Engineer: The target is a pyridoxamine 5'-phosphate oxidase putative domain-containing protein from the Terrabacteria group.

Target sequence: MSTQQFTRNIDLDSARDLLERVPRACIGFADAQGPQAQPVTFVWLDKRYFIGIPDAVKRQPDAGQEVVLLVDEGVFFYDLRAVYVRGHVQPTLPPPNAQGSHRWFELFPIKIVAWDYGTLHEVEVPDEH

Starting nanobody, numbered sequentially: QVQLQESGGGLVQAGGSLRLTCALSERLSRIAALGWFRQPPGKEREFVASLNLGRGITHYTDSVKGRFTISRDNAENTLYLQMNSLKTEDTAVYYCAAVVQSRDNPKDFRVYWGQGTQVTVSS

In silico complex, binder last:
């Protein structure tokens, strides 16, 4: 008899539409002032994660810094879907059709998690031997 | 301030090869990323290939994978695009681009573009 657990995690392919459609995200990173959160322009293209910070905004991560990216949508708790990406950022060339007053970074993923707060589903966890 | 100059374009028959060169006026130690873009006739500029110097990672658009190779020569401050097995749809003006660290603010990076070189692939 398998042990049953529940999760809101979904397969990343099930959240592909979120990455392709939502043009905004939030990044989190640490600096000398502590934890920072920064709204960014977001482009997902060819499975690459681009974030754009307007030139007028001074706050940005350092080159090579580990950041987290959250792409989410929803108004109510059961509507919430998100893709969380932890990785390192590097300055990069603008993605195609980028608007011109941004500094662009590419996020190179270490960990990706997708979840849907409106979904609670059962998974089976194999018994240890 | 930073200047990029492409060369090596021209007319070539389908199946042929060309090597594009981009000379940079800035040392590669201040450059975070390099890349090639192209503008086909009557179309918008599109991505071809890139080299992220911080990660040592290259990317290619799908239509050129296996045929094009991006590379650099640190001693000459030069970026290359080796284009093999050329097809008529590769006809475009090719631009090099660089993401360069500002001398005034080391956290600031700017994008500089070359003026372009024409590549024409005849059938």
């Amino acid at each position: 008899m398998s042990t049953q657990q529940f999760t809101r995690n979904i397969d990343l392919d099930s959240a592909r539409d979120l990455l392709e459609r939502v043009p905004r995200a939030c990044i989190g990173f640490a600096d000398a002032q502590g934890p920072q959160a920064q709204p960014v322009t977001f482009v997902w293209l060819d499975k690459r994660y681009f974030i754009g910070i307007p030139d007028a905004v001074k706050r940005q991560p350092d080159a090579g810094q580990e950041v987290v990216l959250l792409v989410d949508e929803g108004v109510f708790f059961y509507d919430l879907r998100a893709v969380y990406v932890r990785g390192h950022v590097q300055p990069t060339l603008p993605p195609p059709n980028a608007q011109g007053s941004h500094r662009w970074f590419e996020l190179f993923p270490i960990k990706i998690v997708a979840w849907d707060y409106g979904t609670l589903h059962e998974v089976e966890v194999p018994d240890e031997h | 301030q930073v200047q990029l100059q492409e060369s090596g374009g021209g007319l070539v028959q389908a199946g042929g090869s060309l090597r594009l060169t981009c000379a940079l006026s800035e040392r590669l130690s201040r450059i975070a990323a390099l890349g090639w873009f192209r503008q086909p006739p009557g179309k918008e500029r599109e991505f071809v290939a890139s080299l992220n110097l911080g990660r040592g990672i290259t990317h290619y658009t799908d239509s050129v994978k296996g045929r094009f190779t991006i590379s650099r020569d640190n001693a000459e401050n030069t970026l290359y695009l080796q284009m093999n097995s050329l097809k008529t749809e590769d006809t475009a003006v090719y631009y090099c681009a660089a993401v360069v660290q500002s001398r005034d603010n080391p956290k600031d990076f700017r994008v500089y573009w070359g003026q372009g070189t024409q590549v024409t692939v005849s059938s």

Analyst: All structures here are computer models, and all binding effects are predicted from them rather than measured.

Engineer: Binder G54, in CDR2, grazes target Q90. What would you expect from G54Y?

Analyst: Expect weaker binding. Tyrosine packs on Q90, but binder R55 loses that contact, and binder N52 loses its hydrogen bond to the target's P91 backbone. The ring probably displaces its neighbours.

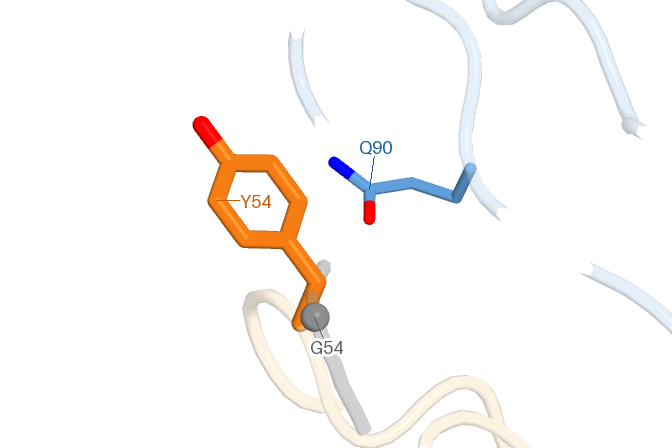
G54Y beside Q90, with the old side chain gray, the new one orange and target residues blue. Here and below, any dashes link polar atoms that lie close in one sampled model; only those that persist from model to model count as bonds in the text.

Engineer: Binder H59, in CDR2, rests against target R48. What's the verdict on H59E?

Analyst: Unfavorable: much weaker predicted binding, with no reliable docking. Glutamate might seem to suit arginine, but it may lose the ring's packing and bring negative charge too near target E106.

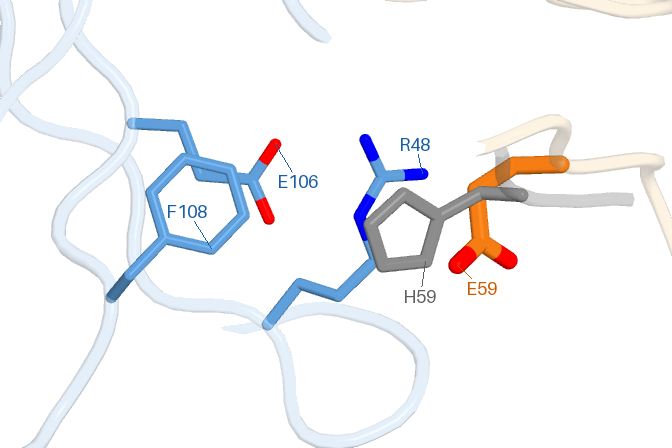
H59E with target R48, E106 and F108.

Engineer: Binder D108, in CDR3, skims target Q60 and R103. D108E would impair recognition. True?

Analyst: Not true; predicted recognition stays steady. The longer acid finds no lasting contact, suggesting this position contributes little.

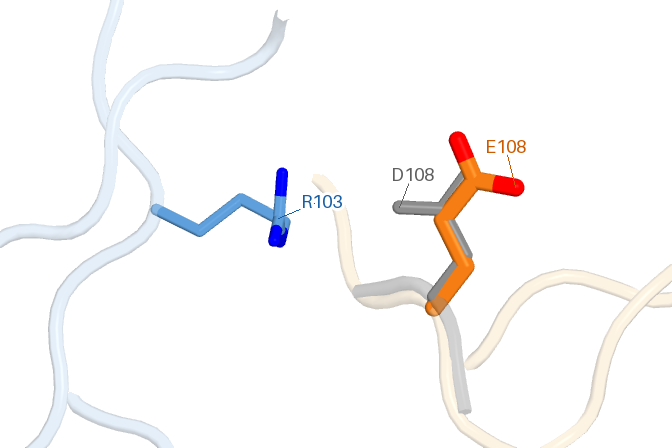
D108E near target R103.

Engineer: Binder A97, at the base of CDR3, brushes target L93. Describe the consequence of A97L.

Analyst: Decline, and a steep one in the prediction. No dependable complex emerges, perhaps because leucine needs more room than this spot offers.

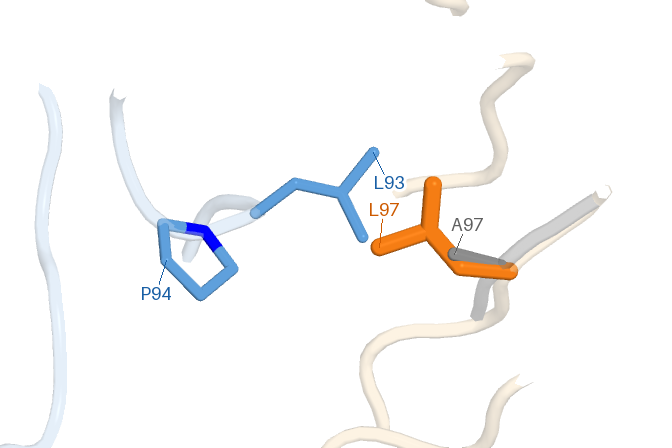
A97L overlaid on the earlier pose, with target L93 and P94.

Engineer: In CDR3, binder Q101 has no stable contact, while K107 forms a salt bridge with target D62 and a hydrogen bond from its backbone to Q60. Would Q101P with K107R leave binding unaffected?

Analyst: Yes, essentially, in the model. Proline also stays clear of the target. Arginine keeps both links, as its positive charge might suggest, and adds contact with Q60. Binder F109 gains packing on target R103, W104 and F105, yet without net benefit, so the template remains the starting design.

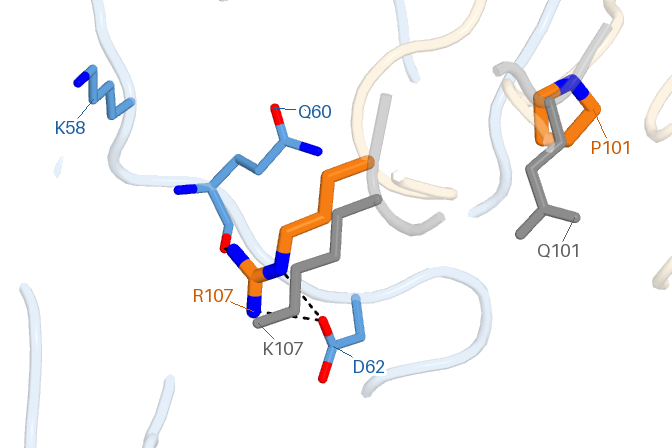
K107R, from the pair with Q101P, near target K58, Q60 and D62.

Engineer: Take that same lysine, linked to Q60 and D62. What would you expect from K107P?

Analyst: Weaker binding, likely. The backbone bond to Q60 survives, but the salt bridge goes, and binder N52 slips off target Q90 and F108. With arginine tolerated, positive charge seems to matter here.

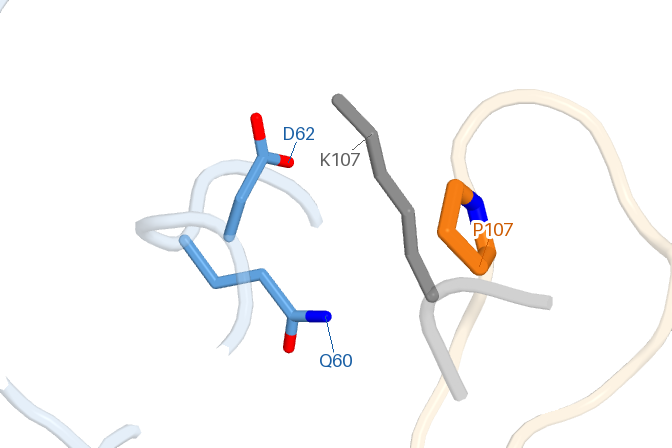
K107P with target Q60 and D62.

Engineer: In CDR2, binder N52 packs on target Q90 and F108 and bonds to the P91 backbone, while binder I57 also leans on F108. Your verdict on N52I with I57L?

Analyst: Unfavorable: far weaker predicted binding, without a credible pose. Isoleucine's side chain cannot hydrogen bond and leucine may fit differently, but either change could be responsible.

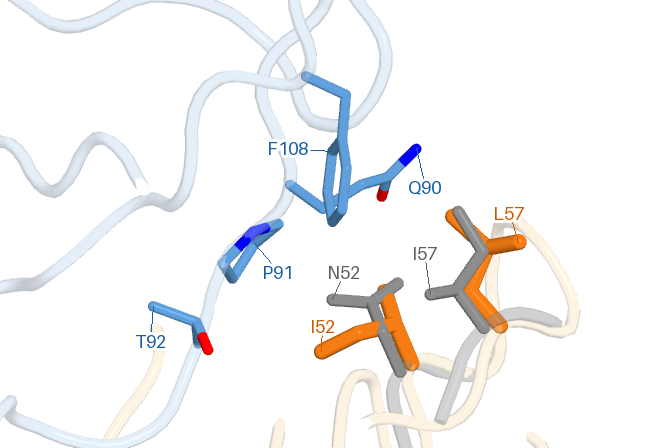
N52I and I57L with target Q90, P91, T92 and F108.

Engineer: Binder R55, in CDR2, lies against target Q90 and F108. R55I would impair recognition. True?

Analyst: Not true; predicted recognition improves, and R55I enters the template. Isoleucine keeps both contacts, while binder F109 gains target R103 and F105. A compact hydrophobic group plausibly suits the F108 ring better than a flexible, charged one.

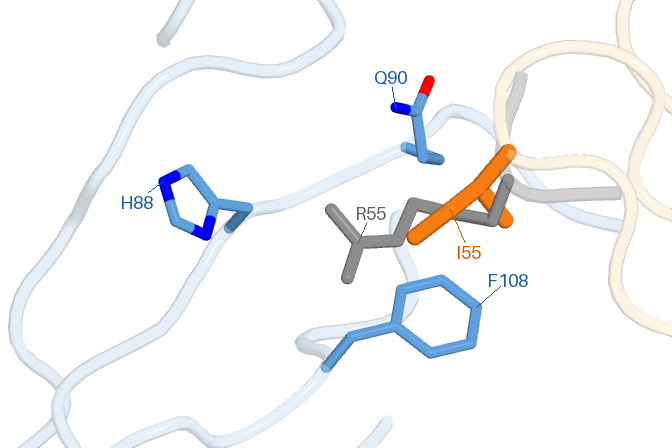
R55I with target H88, Q90 and F108.

Engineer: Binder V111, in CDR3, sits against target P94. A verdict on V111T?

Analyst: Improvement, as modelled, so it joins the template. Threonine still packs on P94, while binder A33 now reaches target T92 and framework E44 reaches target N97. A similarly shaped but more polar side chain may let the binder settle differently.

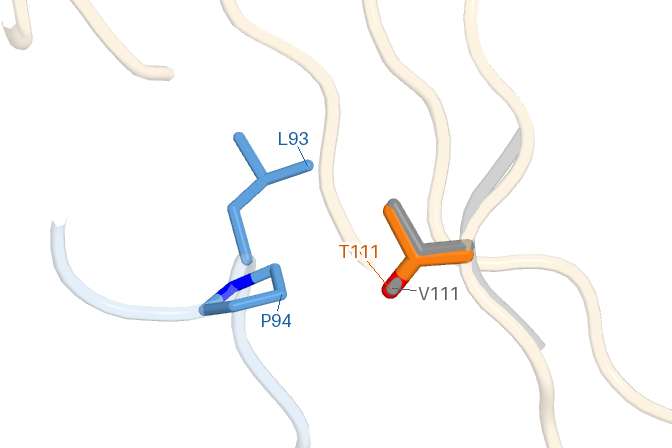
V111T with target L93 and P94.

Engineer: Binder L34, in CDR1, grazes target L93, and N52 contacts Q90 and the P91 backbone. Would L34A with N52Y leave binding unaffected?

Analyst: Yes, predicted binding is about level, and the template stands. Alanine still grazes L93. Tyrosine packs on target Q90, T92, E106 and F108, hydrogen bonding to T92 and E106. However, the P91 bond goes, binder A33 leaves T92, and binder F109 leaves R103 and W104. Gains and losses may cancel.

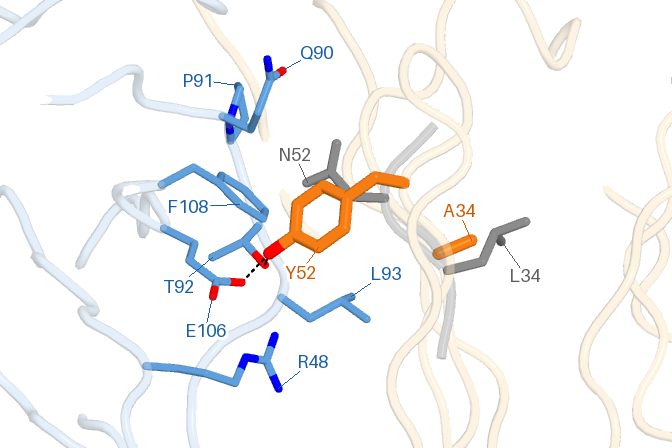
N52Y and L34A amid target R48, Q90, P91, T92, L93, E106 and F108.

Engineer: Binder I57 packs on target F108, and A98, in CDR3, skims target L93. What would you expect from I57V with A98V?

Analyst: Stronger binding, probably, and both go into the template. Each valine keeps its predecessor's contact, so the contacts don't explain the gain, and neither change can claim it alone.

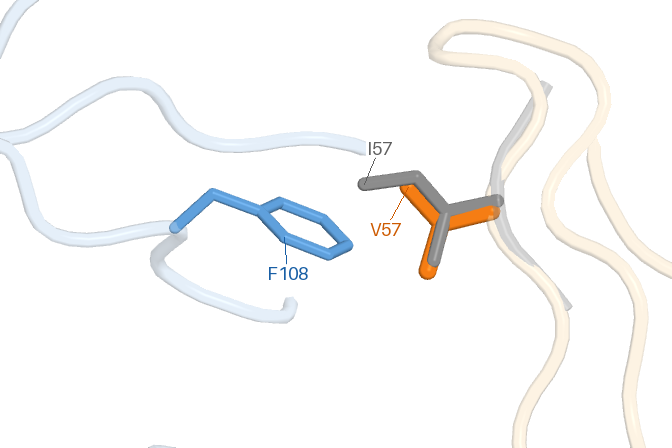
I57V, from the pair with A98V, against target F108.

Engineer: Binder G35, in CDR1, makes only glancing contact with target L93. The verdict on G35R?

Analyst: Unfavorable: predicted binding falls sharply, with no convincing pose. A long, charged side chain probably cannot fit beside that hydrophobic leucine.

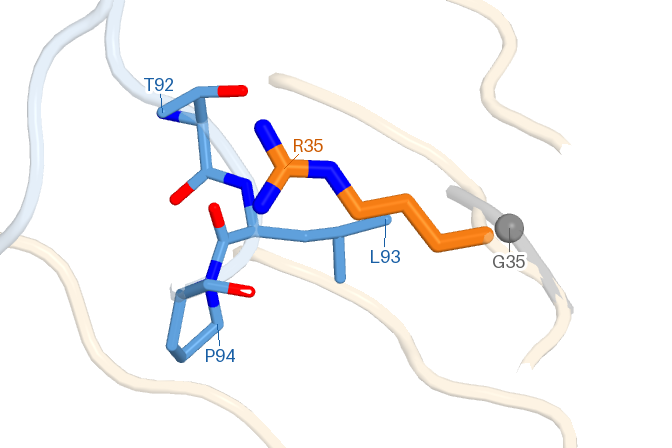
G35R overlaid on the earlier pose, with target T92, L93 and P94.

Engineer: Binder F109, in CDR3, packs on target P91, R103, W104 and F105. F109V would impair recognition. True?

Analyst: True, according to the prediction. Valine retains only R103 and is presumably too short to span the patch that the ring covers.

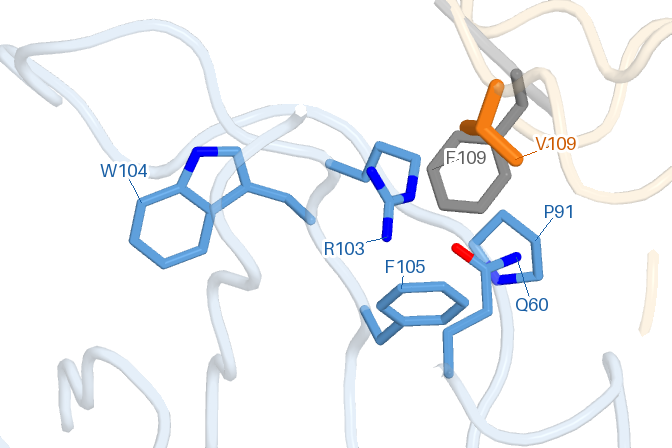
F109V with target Q60, P91, R103, W104 and F105.

Engineer: Binder L34 brushes target L93, and S50, in CDR2, brushes target R48 and L93. The consequence of L34A with S50D?

Analyst: None to speak of is predicted, so neither is kept. Alanine stays at the edge of L93. Aspartate forms a salt bridge with R48 but sits near the like-charged target E106, which may offset it. Binder W113 also loses target P94.

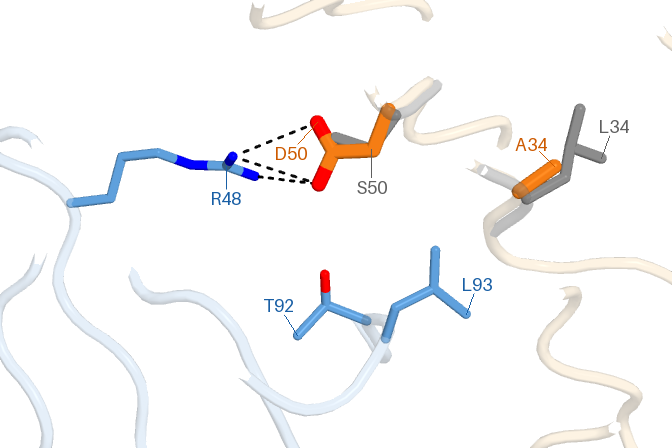
S50D and L34A with target R48, T92 and L93.

Engineer: Binder G54 lightly touches target Q90, as V98 does L93. Would G54S with V98A leave binding unaffected?

Analyst: No, predicted binding drops a long way. Both light contacts persist, but binder A32, A33 and N52 lose their packing on target P91, T92 and Q90, respectively. Given G54Y, the loop may need glycine's flexibility, though undoing A98V could also contribute.

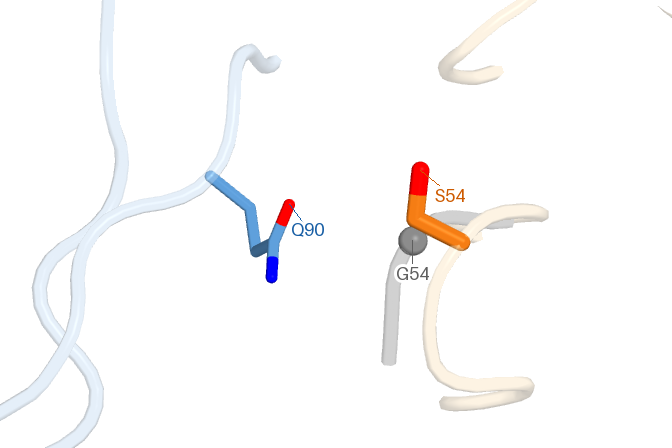
G54S, from the pair with V98A, near target Q90.

Engineer: Binder A33, in CDR1, rests on target T92, and T111 on P94. What would you expect from A33L with T111W?

Analyst: Expect much weaker binding, with no trustworthy docking. Both add bulk against the same target loop, so crowding is plausible, though their effects can't be separated.

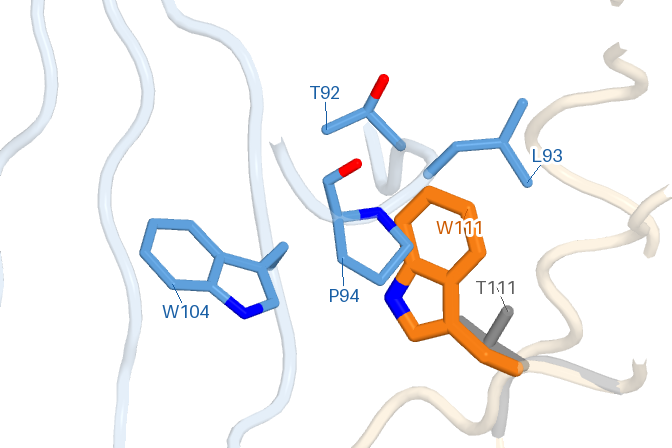
T111W, from the pair with A33L, overlaid on the earlier pose with target T92, L93, P94 and W104.

Engineer: Which design comes out best overall?

Analyst: The template carrying R55I, I57V, A98V and V111T, which has a confidently modelled interface and is predicted to bind far better than the start.

Its sequence: QVQLQESGGGLVQAGGSLRLTCALSERLSRIAALGWFRQPPGKEREFVASLNLGIGVTHYTDSVKGRFTISRDNAENTLYLQMNSLKTEDTAVYYCAVVVQSRDNPKDFRTYWGQGTQVTVSS

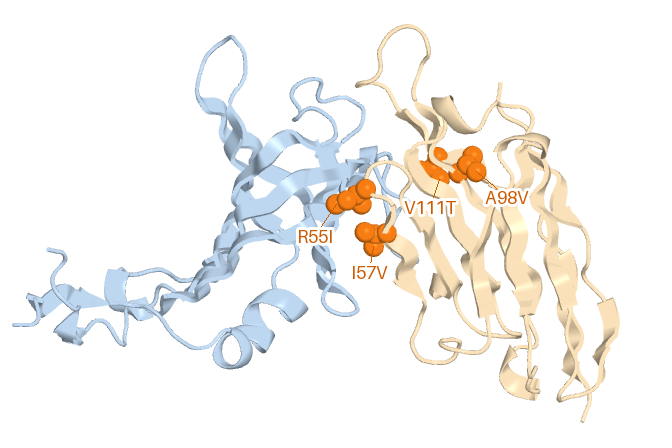
The final complex, with the target pale blue, the binder pale orange and changed side chains as orange spheres.

Engineer: What does this target want from a binder?

Analyst: The predictions favor close, largely hydrophobic packing along the target's P91 to P96 stretch. Binder A32, A33, V99 and T111 supply small side chains there, while framework F37, F47 and W113 supply rings. A large aromatic at binder 109 spans target P91 and R103 to F105, and compact hydrophobics at binder 55 and 57 suit target F108.

The favored polar anchors are a positive residue at binder 107 for target D62, histidine at 59 for R48, and a hydrogen-bonding side chain at 52. Framework E44 and R45 also bond to target N97.

The models argue against bulk at binder 35 and 97, glutamate at 59, proline at 107, shrinking F109, replacing G54, and enlarging 33 and 111 together. Extra contacts alone do not guarantee better predicted binding.